The binder covered a surface of the target, a glutaminase from Actinomycetes, that was made mostly of loops and in which glycines and hydrophobic side chains lay among several arginines. All structures and binding outcomes described here were computed, and none was measured.

Target sequence: MTGRRVKVRGGLYAPRVPAGAVYIGRRGPALAGSPYANPYPAREHGRAEALRLYTAWLHRQPDLIARARTELAGKDLACWCDEQLPLGWTGPWCHGDVLLKVLASPA

Starting minibinder, 81 residues: GLSYEERRRQLRQAVRARNAREMARLLARLLRDNPGREFYQDLRRMLAQLRRARSARERRRIRRMIREAARWFLDNEDEFQ

Folding the sequences together gives this model.
């Protein structure tokens, strides 16, 4: 039903997005930026705050959420973050985890 | 070795100076210690291509790619954590 977060393989100039997955990260040299990319860098805010800001930003955009339910439903979401969470980490690790939670919730 | 913050400062300086070899070395070190190891392999490959390049045009292209990669890392490092 809901997809999972999957890691982009390869390198910055030859990225390999897993088959059937949708890239949700920022613009790179060989990847178009996603409308779902996190505009809040963790280096400025810390990871938890950046994800809190992303969550609020996303929820202020009902049109973007409606688009996500159409485009991303049932699909794996590709980003550069490792799929495995650090030991002891609870909650979202990247914006893809926030998106998956929204997609798992009823409209 | 150097702290993570000092390595980032050195990378920023190398980007400003357009020092492609230093940018690639610093990126390789930063990425080796982080989950973005595939990105590090790509940079290593670009450095080898730079050493083997036979034309000024090819060298310029590879240097631009390395500089762009360094800039991207500085702007997007949170995606490798």
């Amino acid at each position: 039903m809901t997809g999972r977060r999957v890691k982009v393989r390869g390198g910055l100039y030859a990225p390999r997005v897993p088959a059937g997955a949708v890239y949700i990260g920022r613009r790179g040299p060989a990847l178009a930026g996603s409308p779902y990319a996190n505009p809040y860098p963790a280096r400025e805010h810390g990871r938890a705050e950046a994800l809190r800001l992303y969550t609020a930003w996303l929820h202020r955009q009902p049109d973007l959420i409606a688009r996500a339910r159409t485009e991303l439903a049932g699909k794996d979401l590709a980003c550069w973050c490792d799929e495995q969470l650090p030991l002891g980490w609870t909650g979202p690790w990247c914006h893809g985890d926030v998106l998956l939670k929204v997609l798992a919730s009823p409209a | 070795g150097l702290s993570y913050e000092e390595r980032r400062r050195q990378l920023r300086q190398a980007v400003r100076a357009r020092n492609a070899r230093e940018m690639a070395r610093l990126l390789a070190r930063l990425l080796r210690d982080n989950p973005g190891r595939e990105f590090y392999q790509d940079l290593r490959r670009m450095l080898a291509q730079l050493r083997r390049a036979r034309s000024a045009r090819e060298r310029r292209r590879i240097r631009r790619m390395i500089r762009e990669a360094a800039r991207w890392f500085l702007d997007n490092e949170d995606e490798f954590q």

At the start, the binder's third and fourth helices lay against target Leu12 and Tyr13, while its C-terminal tail ran past target Arg26, Trp80 and Cys81. Each round altered the best design so far, called the baseline.

In round 1, lysine in place of Pro35 likely tied with the baseline on predicted binding and was not kept. The loop proline had rested against target Asp82 and hydrogen-bonded through its backbone to target Lys7. The variant could not be placed reliably, leaving the tie unexplained.

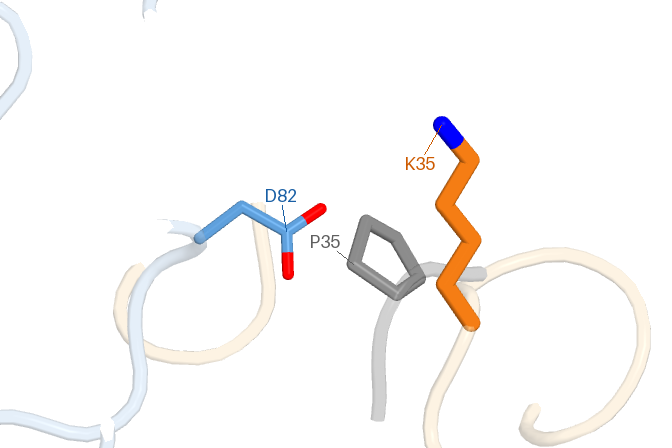
Lysine in place of Pro35 near target Asp82, with the old side chain gray, the new one orange and the target blue. These views use one predicted model apiece and draw its polar contacts as dashes; some don't hold up in repeat predictions, and the text doesn't count them.

In round 2, the variant with phenylalanine in place of Trp72 was predicted to associate more readily and became the baseline. On the fourth helix, tryptophan had touched target Leu12, Gly28, Pro29 and Trp80 and hydrogen-bonded to the backbone of target Arg27. Phenylalanine retained only the Leu12 and Gly28 contacts, but the tail gained contacts with target Arg47 and Cys81, so the smaller ring may have let the binder settle differently.

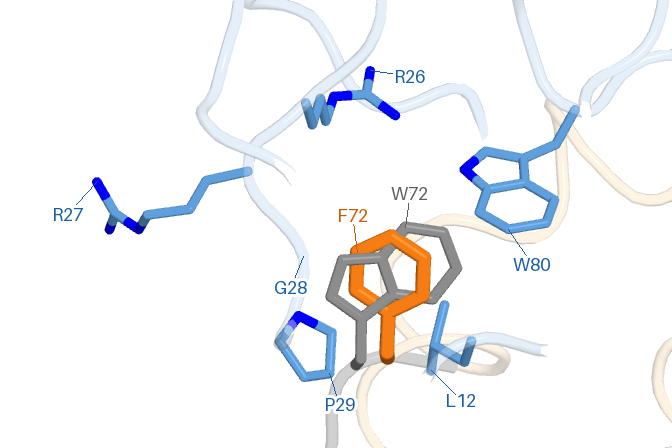
Phenylalanine in place of Trp72, among target Leu12, Arg27, Gly28, Pro29 and Trp80.

Round 3 put glutamine in place of Glu38, phenylalanine in place of Asp42 and glutamate in place of Asn76, giving a far weaker predicted binder that was dropped. On the third helix, Glu38 had formed a salt bridge with target Arg9 and Asp42 had bonded to the backbone of target Leu12, while Asn76 in the tail had bonded to target Arg26. No dependable pose emerged. Disrupting these polar contacts was a plausible cause, though no single replacement could be blamed.

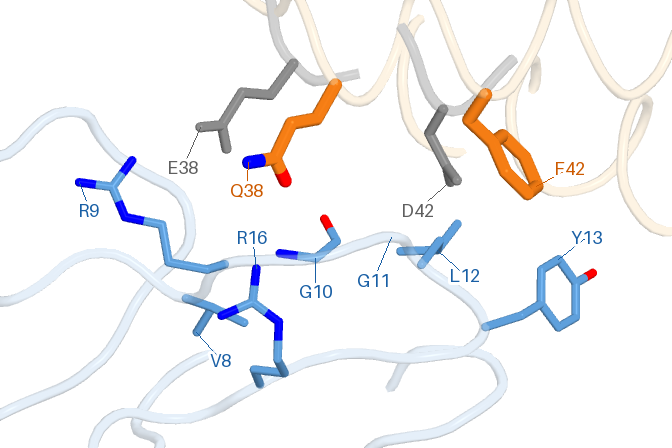
Glutamine in place of Glu38 and phenylalanine in place of Asp42, laid onto the earlier pose beside target Arg9, Gly11 and Leu12.

Round 4 evaluated tryptophan in place of Met46, tyrosine in place of Glu68 and valine in place of Glu79, which together hurt modelled binding and were discarded. Met46 and Glu68 had met target Tyr13 from neighboring helices, and Glu79 had lain against target Trp80 and Cys81. Larger rings may have crowded Tyr13, but the variant's position was too uncertain to tell.

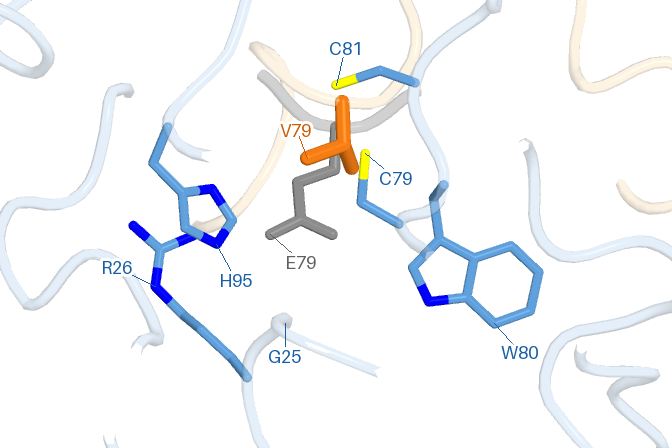
Valine in place of Glu79, near target Arg26, Trp80 and Cys81.

In round 5, tryptophan in place of Phe72, glutamate in place of Asp75 and tryptophan in place of Gln81 together drew level on predicted binding, so the baseline stood. Trp72 regained its bond to the backbone of target Arg27, position 75 lost a salt bridge with target Arg43, and the terminal Trp81 settled against target Ala42 and Arg43. Gains and losses may have cancelled.

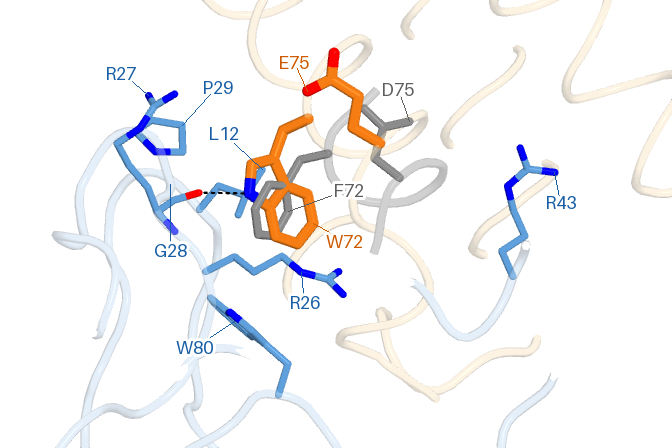
Tryptophan in place of Phe72 and glutamate in place of Asp75, with target Leu12, Arg26, Arg27 and Arg43.

With histidine in place of Asp42, the round 6 variant was expected to associate about as readily as the baseline and was not adopted. Aspartate had touched target Gly11 and bonded to the backbone of target Leu12. Histidine leaned against that leucine instead, apparently an even trade.

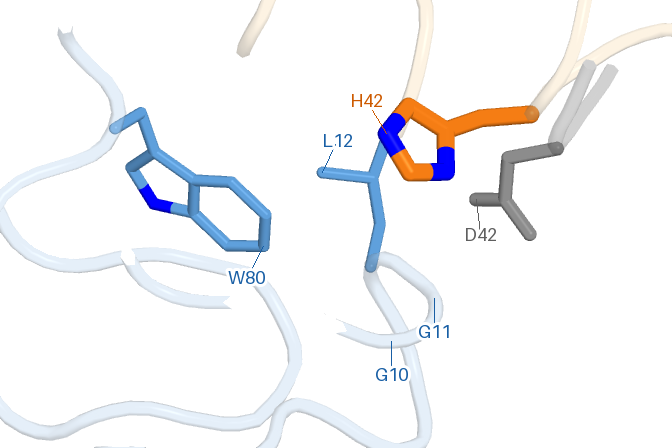
Histidine in place of Asp42, beside target Gly11 and Leu12.

Glutamine in place of Glu79 gave the stronger predicted binder in round 7 and was carried forward. Glutamate had contacted target Trp80 and Cys81, pairing backbone to backbone with the latter. Glutamine stayed against Cys81 and bonded to the Trp80 backbone. Its amide can donate a hydrogen bond where a carboxylate cannot, which may have outweighed the loss of the salt bridge between binder Asp78 and target Arg26.

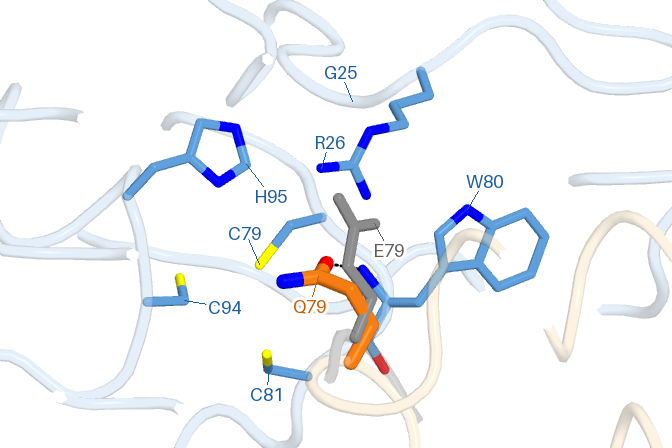
Glutamine in place of Glu79, with target Arg26, Trp80, Cys81 and His95.

Round 8 tested glutamate in place of Asp42, which helped computed binding and entered the baseline. Aspartate had by then touched only target Gly11. Glutamate kept that contact, lay against target Tyr13 and hydrogen-bonded to the backbone of target Leu12 and Tyr13. The extra methylene probably brought the carboxylate within better reach of the loop's amide groups.

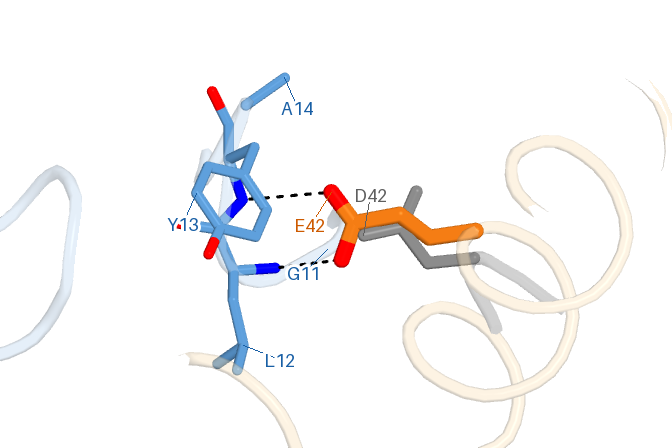
Glutamate in place of Asp42, along target Gly11, Leu12 and Tyr13.

Against this baseline, alanine in place of Asp78 likely lost on predicted binding in round 9 and was rejected. The tail's backbone bond to target Arg47 survived, but contact with target Ala42 disappeared, suggesting that a methyl group was too short here.

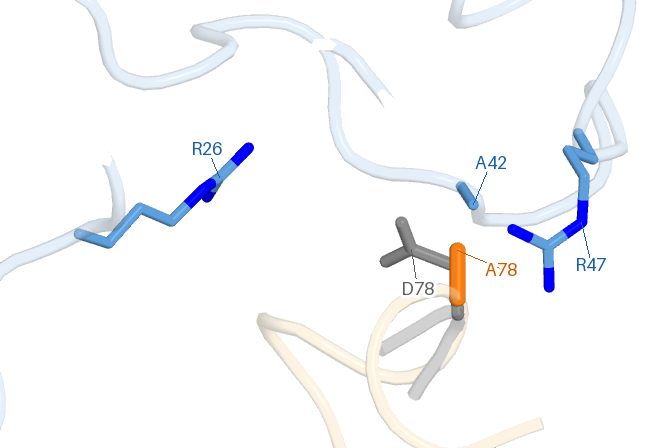
Alanine in place of Asp78, near target Arg26, Ala42 and Arg47.

In round 10, the variant with leucine in place of Phe72 was predicted to associate far less readily and was set aside. The ring had nestled among target Leu12, Arg27, Gly28 and Trp80, whereas the variant had no well-defined binding mode. A flat aromatic face may have suited this patch better than a branched chain.

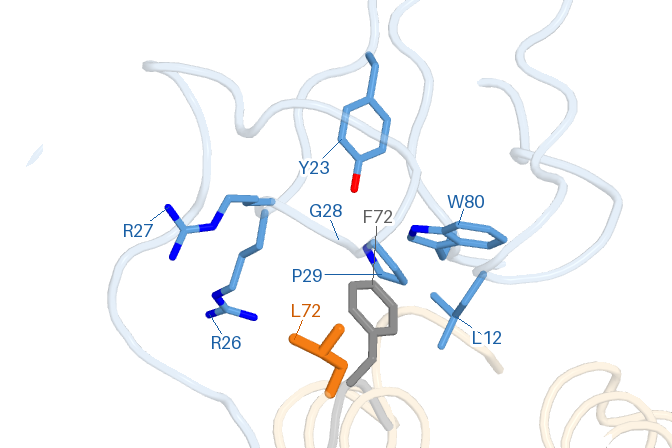
Leucine in place of Phe72, among target Leu12, Arg27, Gly28 and Trp80.

Arginine in place of Gln79 made a far weaker binder in the round 11 prediction and was not retained. It lost glutamine's bond to the backbone of target Trp80, although it touched that residue and bonded to target Cys81 and His95. It also brought a positive charge close to target Arg26, and repulsion probably outweighed those contacts.

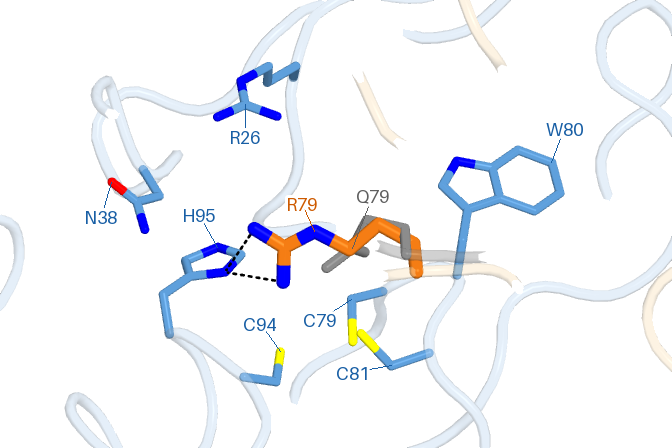
Arginine in place of Gln79, with target Arg26, Trp80, Cys81 and His95.

Round 12 examined glutamine in place of Glu68, which neither clearly helped nor hurt modelled binding, leaving the baseline unchanged. Glutamine lost contact with target Pro29 but preserved the hydrogen bond to target Tyr13, so the negative charge appeared dispensable.

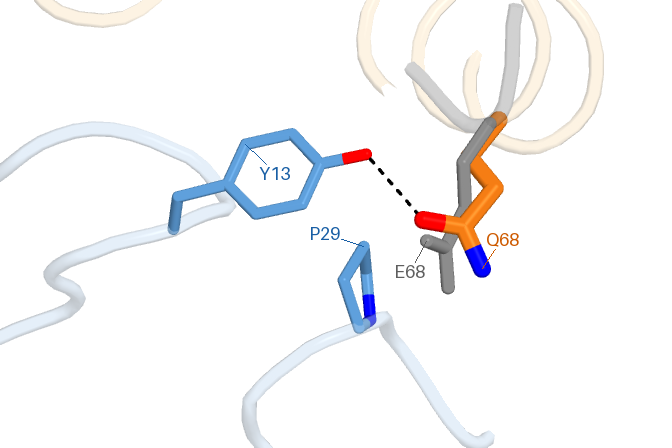
Glutamine in place of Glu68, beside target Tyr13 and Pro29.

In round 13, asparagine in place of Gly36 likely won on predicted binding and was kept. The loop glycine had made no lasting contact, whereas asparagine reached target Lys7. Binder Gln79 also gained backbone pairing with target Cys81. These gains may have more than repaid the lost bond from Pro35 to target Lys7 and the lost packing of Glu38 against target Arg9.

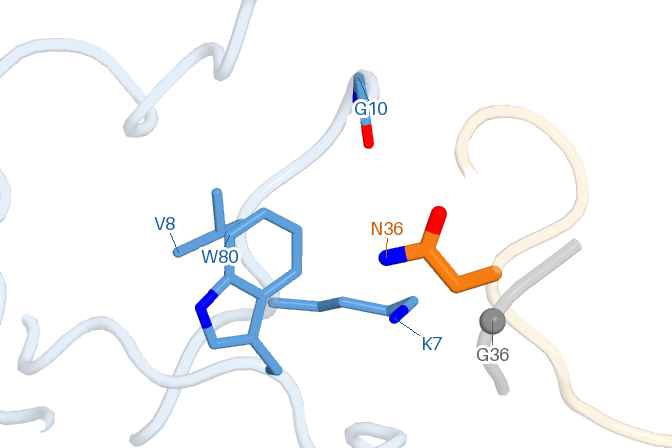
Asparagine in place of Gly36, near target Lys7, Val8 and Trp80.

Round 14 combined serine in place of Asn34, proline in place of Glu77 and glutamate in place of Asp78, and the variant, expected to associate more readily, became the baseline. Position 34 made no stable contact before or after. Glu77 had only grazed target Arg43, whereas proline sat against it and target Ala42. Glu78 kept aspartate's contacts and added a salt bridge with target Arg26, while binder Gln81 bonded to target Arg47. A better-seated tail was the likely explanation, although the replacements were not separated.

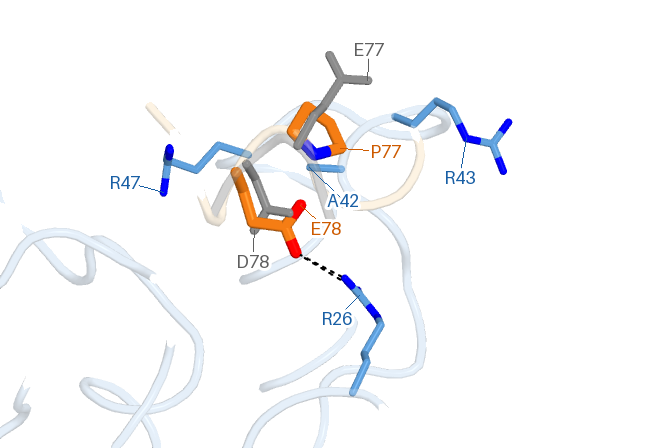
Glutamate in place of Asp78 and proline in place of Glu77, with target Arg26, Ala42, Arg43 and Arg47.

Glutamine in place of Pro77 yielded an about equally good predicted binder in round 15, and proline stayed. Glutamine touched target Arg43 but not Ala42, while nearby binder residues gained contacts with target Arg26 and Arg27. The proline ring therefore seemed unnecessary.

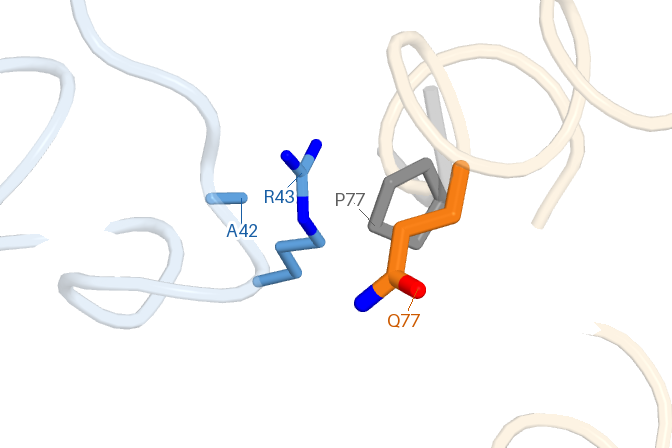
Glutamine in place of Pro77, beside target Ala42 and Arg43.

Round 16 assessed alanine in place of Glu58, which left computed binding about the same and was not carried forward. Neither side chain at this fourth-helix position engaged the target consistently, in keeping with the result.

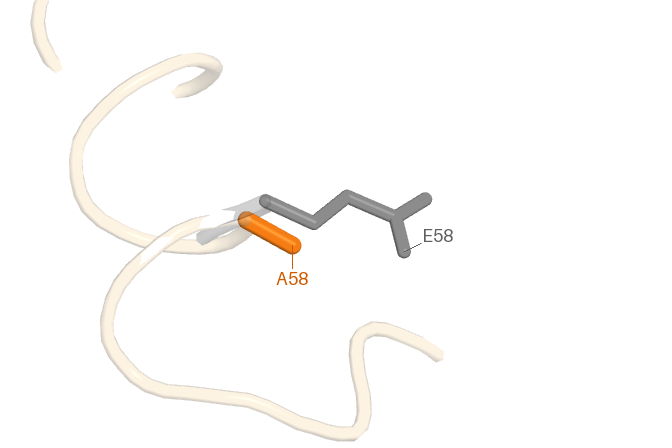
Alanine in place of Glu58, with no target residue close enough to draw.

In round 17, valine in place of Phe39 likely tied on predicted binding, and the baseline remained. From the third helix, phenylalanine had touched target Leu12, and valine also met target Gly11 and Trp80. Binder Met46 gained contact with target Tyr13, but binder Phe80 lost contact with target Trp80, perhaps offsetting the gains.

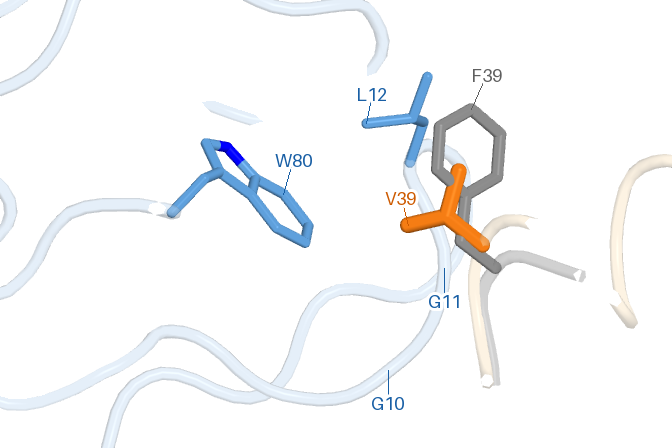
Valine in place of Phe39, near target Gly11, Leu12 and Trp80.

In round 18, the variant with leucine in place of Arg8, valine in place of Phe39 and arginine in place of Glu68 was predicted to associate more readily and was adopted. Position 8, on the first helix, had no persistent contact either way, and Val39 repeated its round 17 contacts. Arg68 exchanged glutamate's bond to target Tyr13 for one to the backbone of target Pro29, and binder Asn36 moved its bond from target Lys7 to the backbone of target Trp80. Because valine alone had tied, the gain probably required at least one of the other replacements.

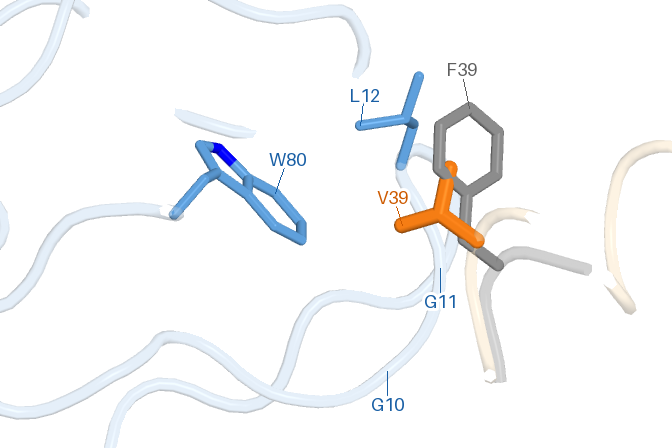
Valine in place of Phe39, with target Gly10, Gly11, Leu12 and Trp80.

The round 18 design was the best overall, with a confidently modelled interface and far better predicted binding than the start.

Final sequence: GLSYEERLRQLRQAVRARNAREMARLLARLLRDSPNREVYQELRRMLAQLRRARSARERRRIRRMIRRAARFFLDNPEQFQ

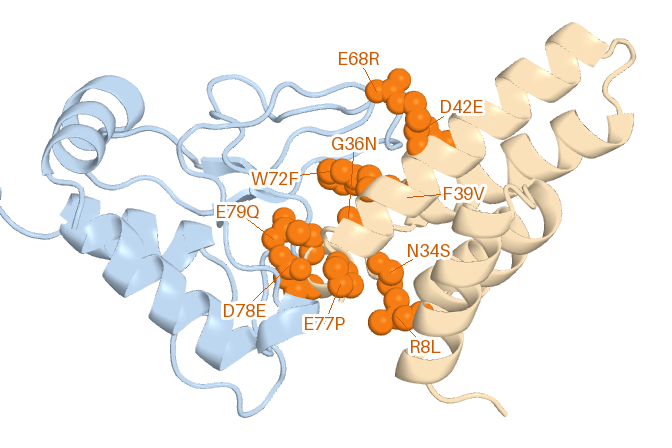
The final complex, with the target pale blue, the binder pale orange and side chains that differ from the start as orange spheres.

Overall, the predictions favored a hydrophobic center ringed by hydrogen bonds to the target's loop backbone. At the center they favored an aromatic residue at binder position 72, preferably phenylalanine, against target Leu12, Gly28 and Trp80, with either valine or phenylalanine at 39. Around it they favored glutamate at 42 for the backbone of target Leu12 and Tyr13, and neutral amides at 36 and 79 near target Trp80. Position 78 appeared to want an acidic side chain reaching target Ala42 and Arg26, although glutamate there, like arginine at 68, was supported only in combination. The predictions argued against leucine at 72, alanine at 78 and a positive charge at 79 beside target Arg26. Less certainly, since these came only with other replacements, they also disfavored phenylalanine at 42 and large rings at 46 and 68 around target Tyr13.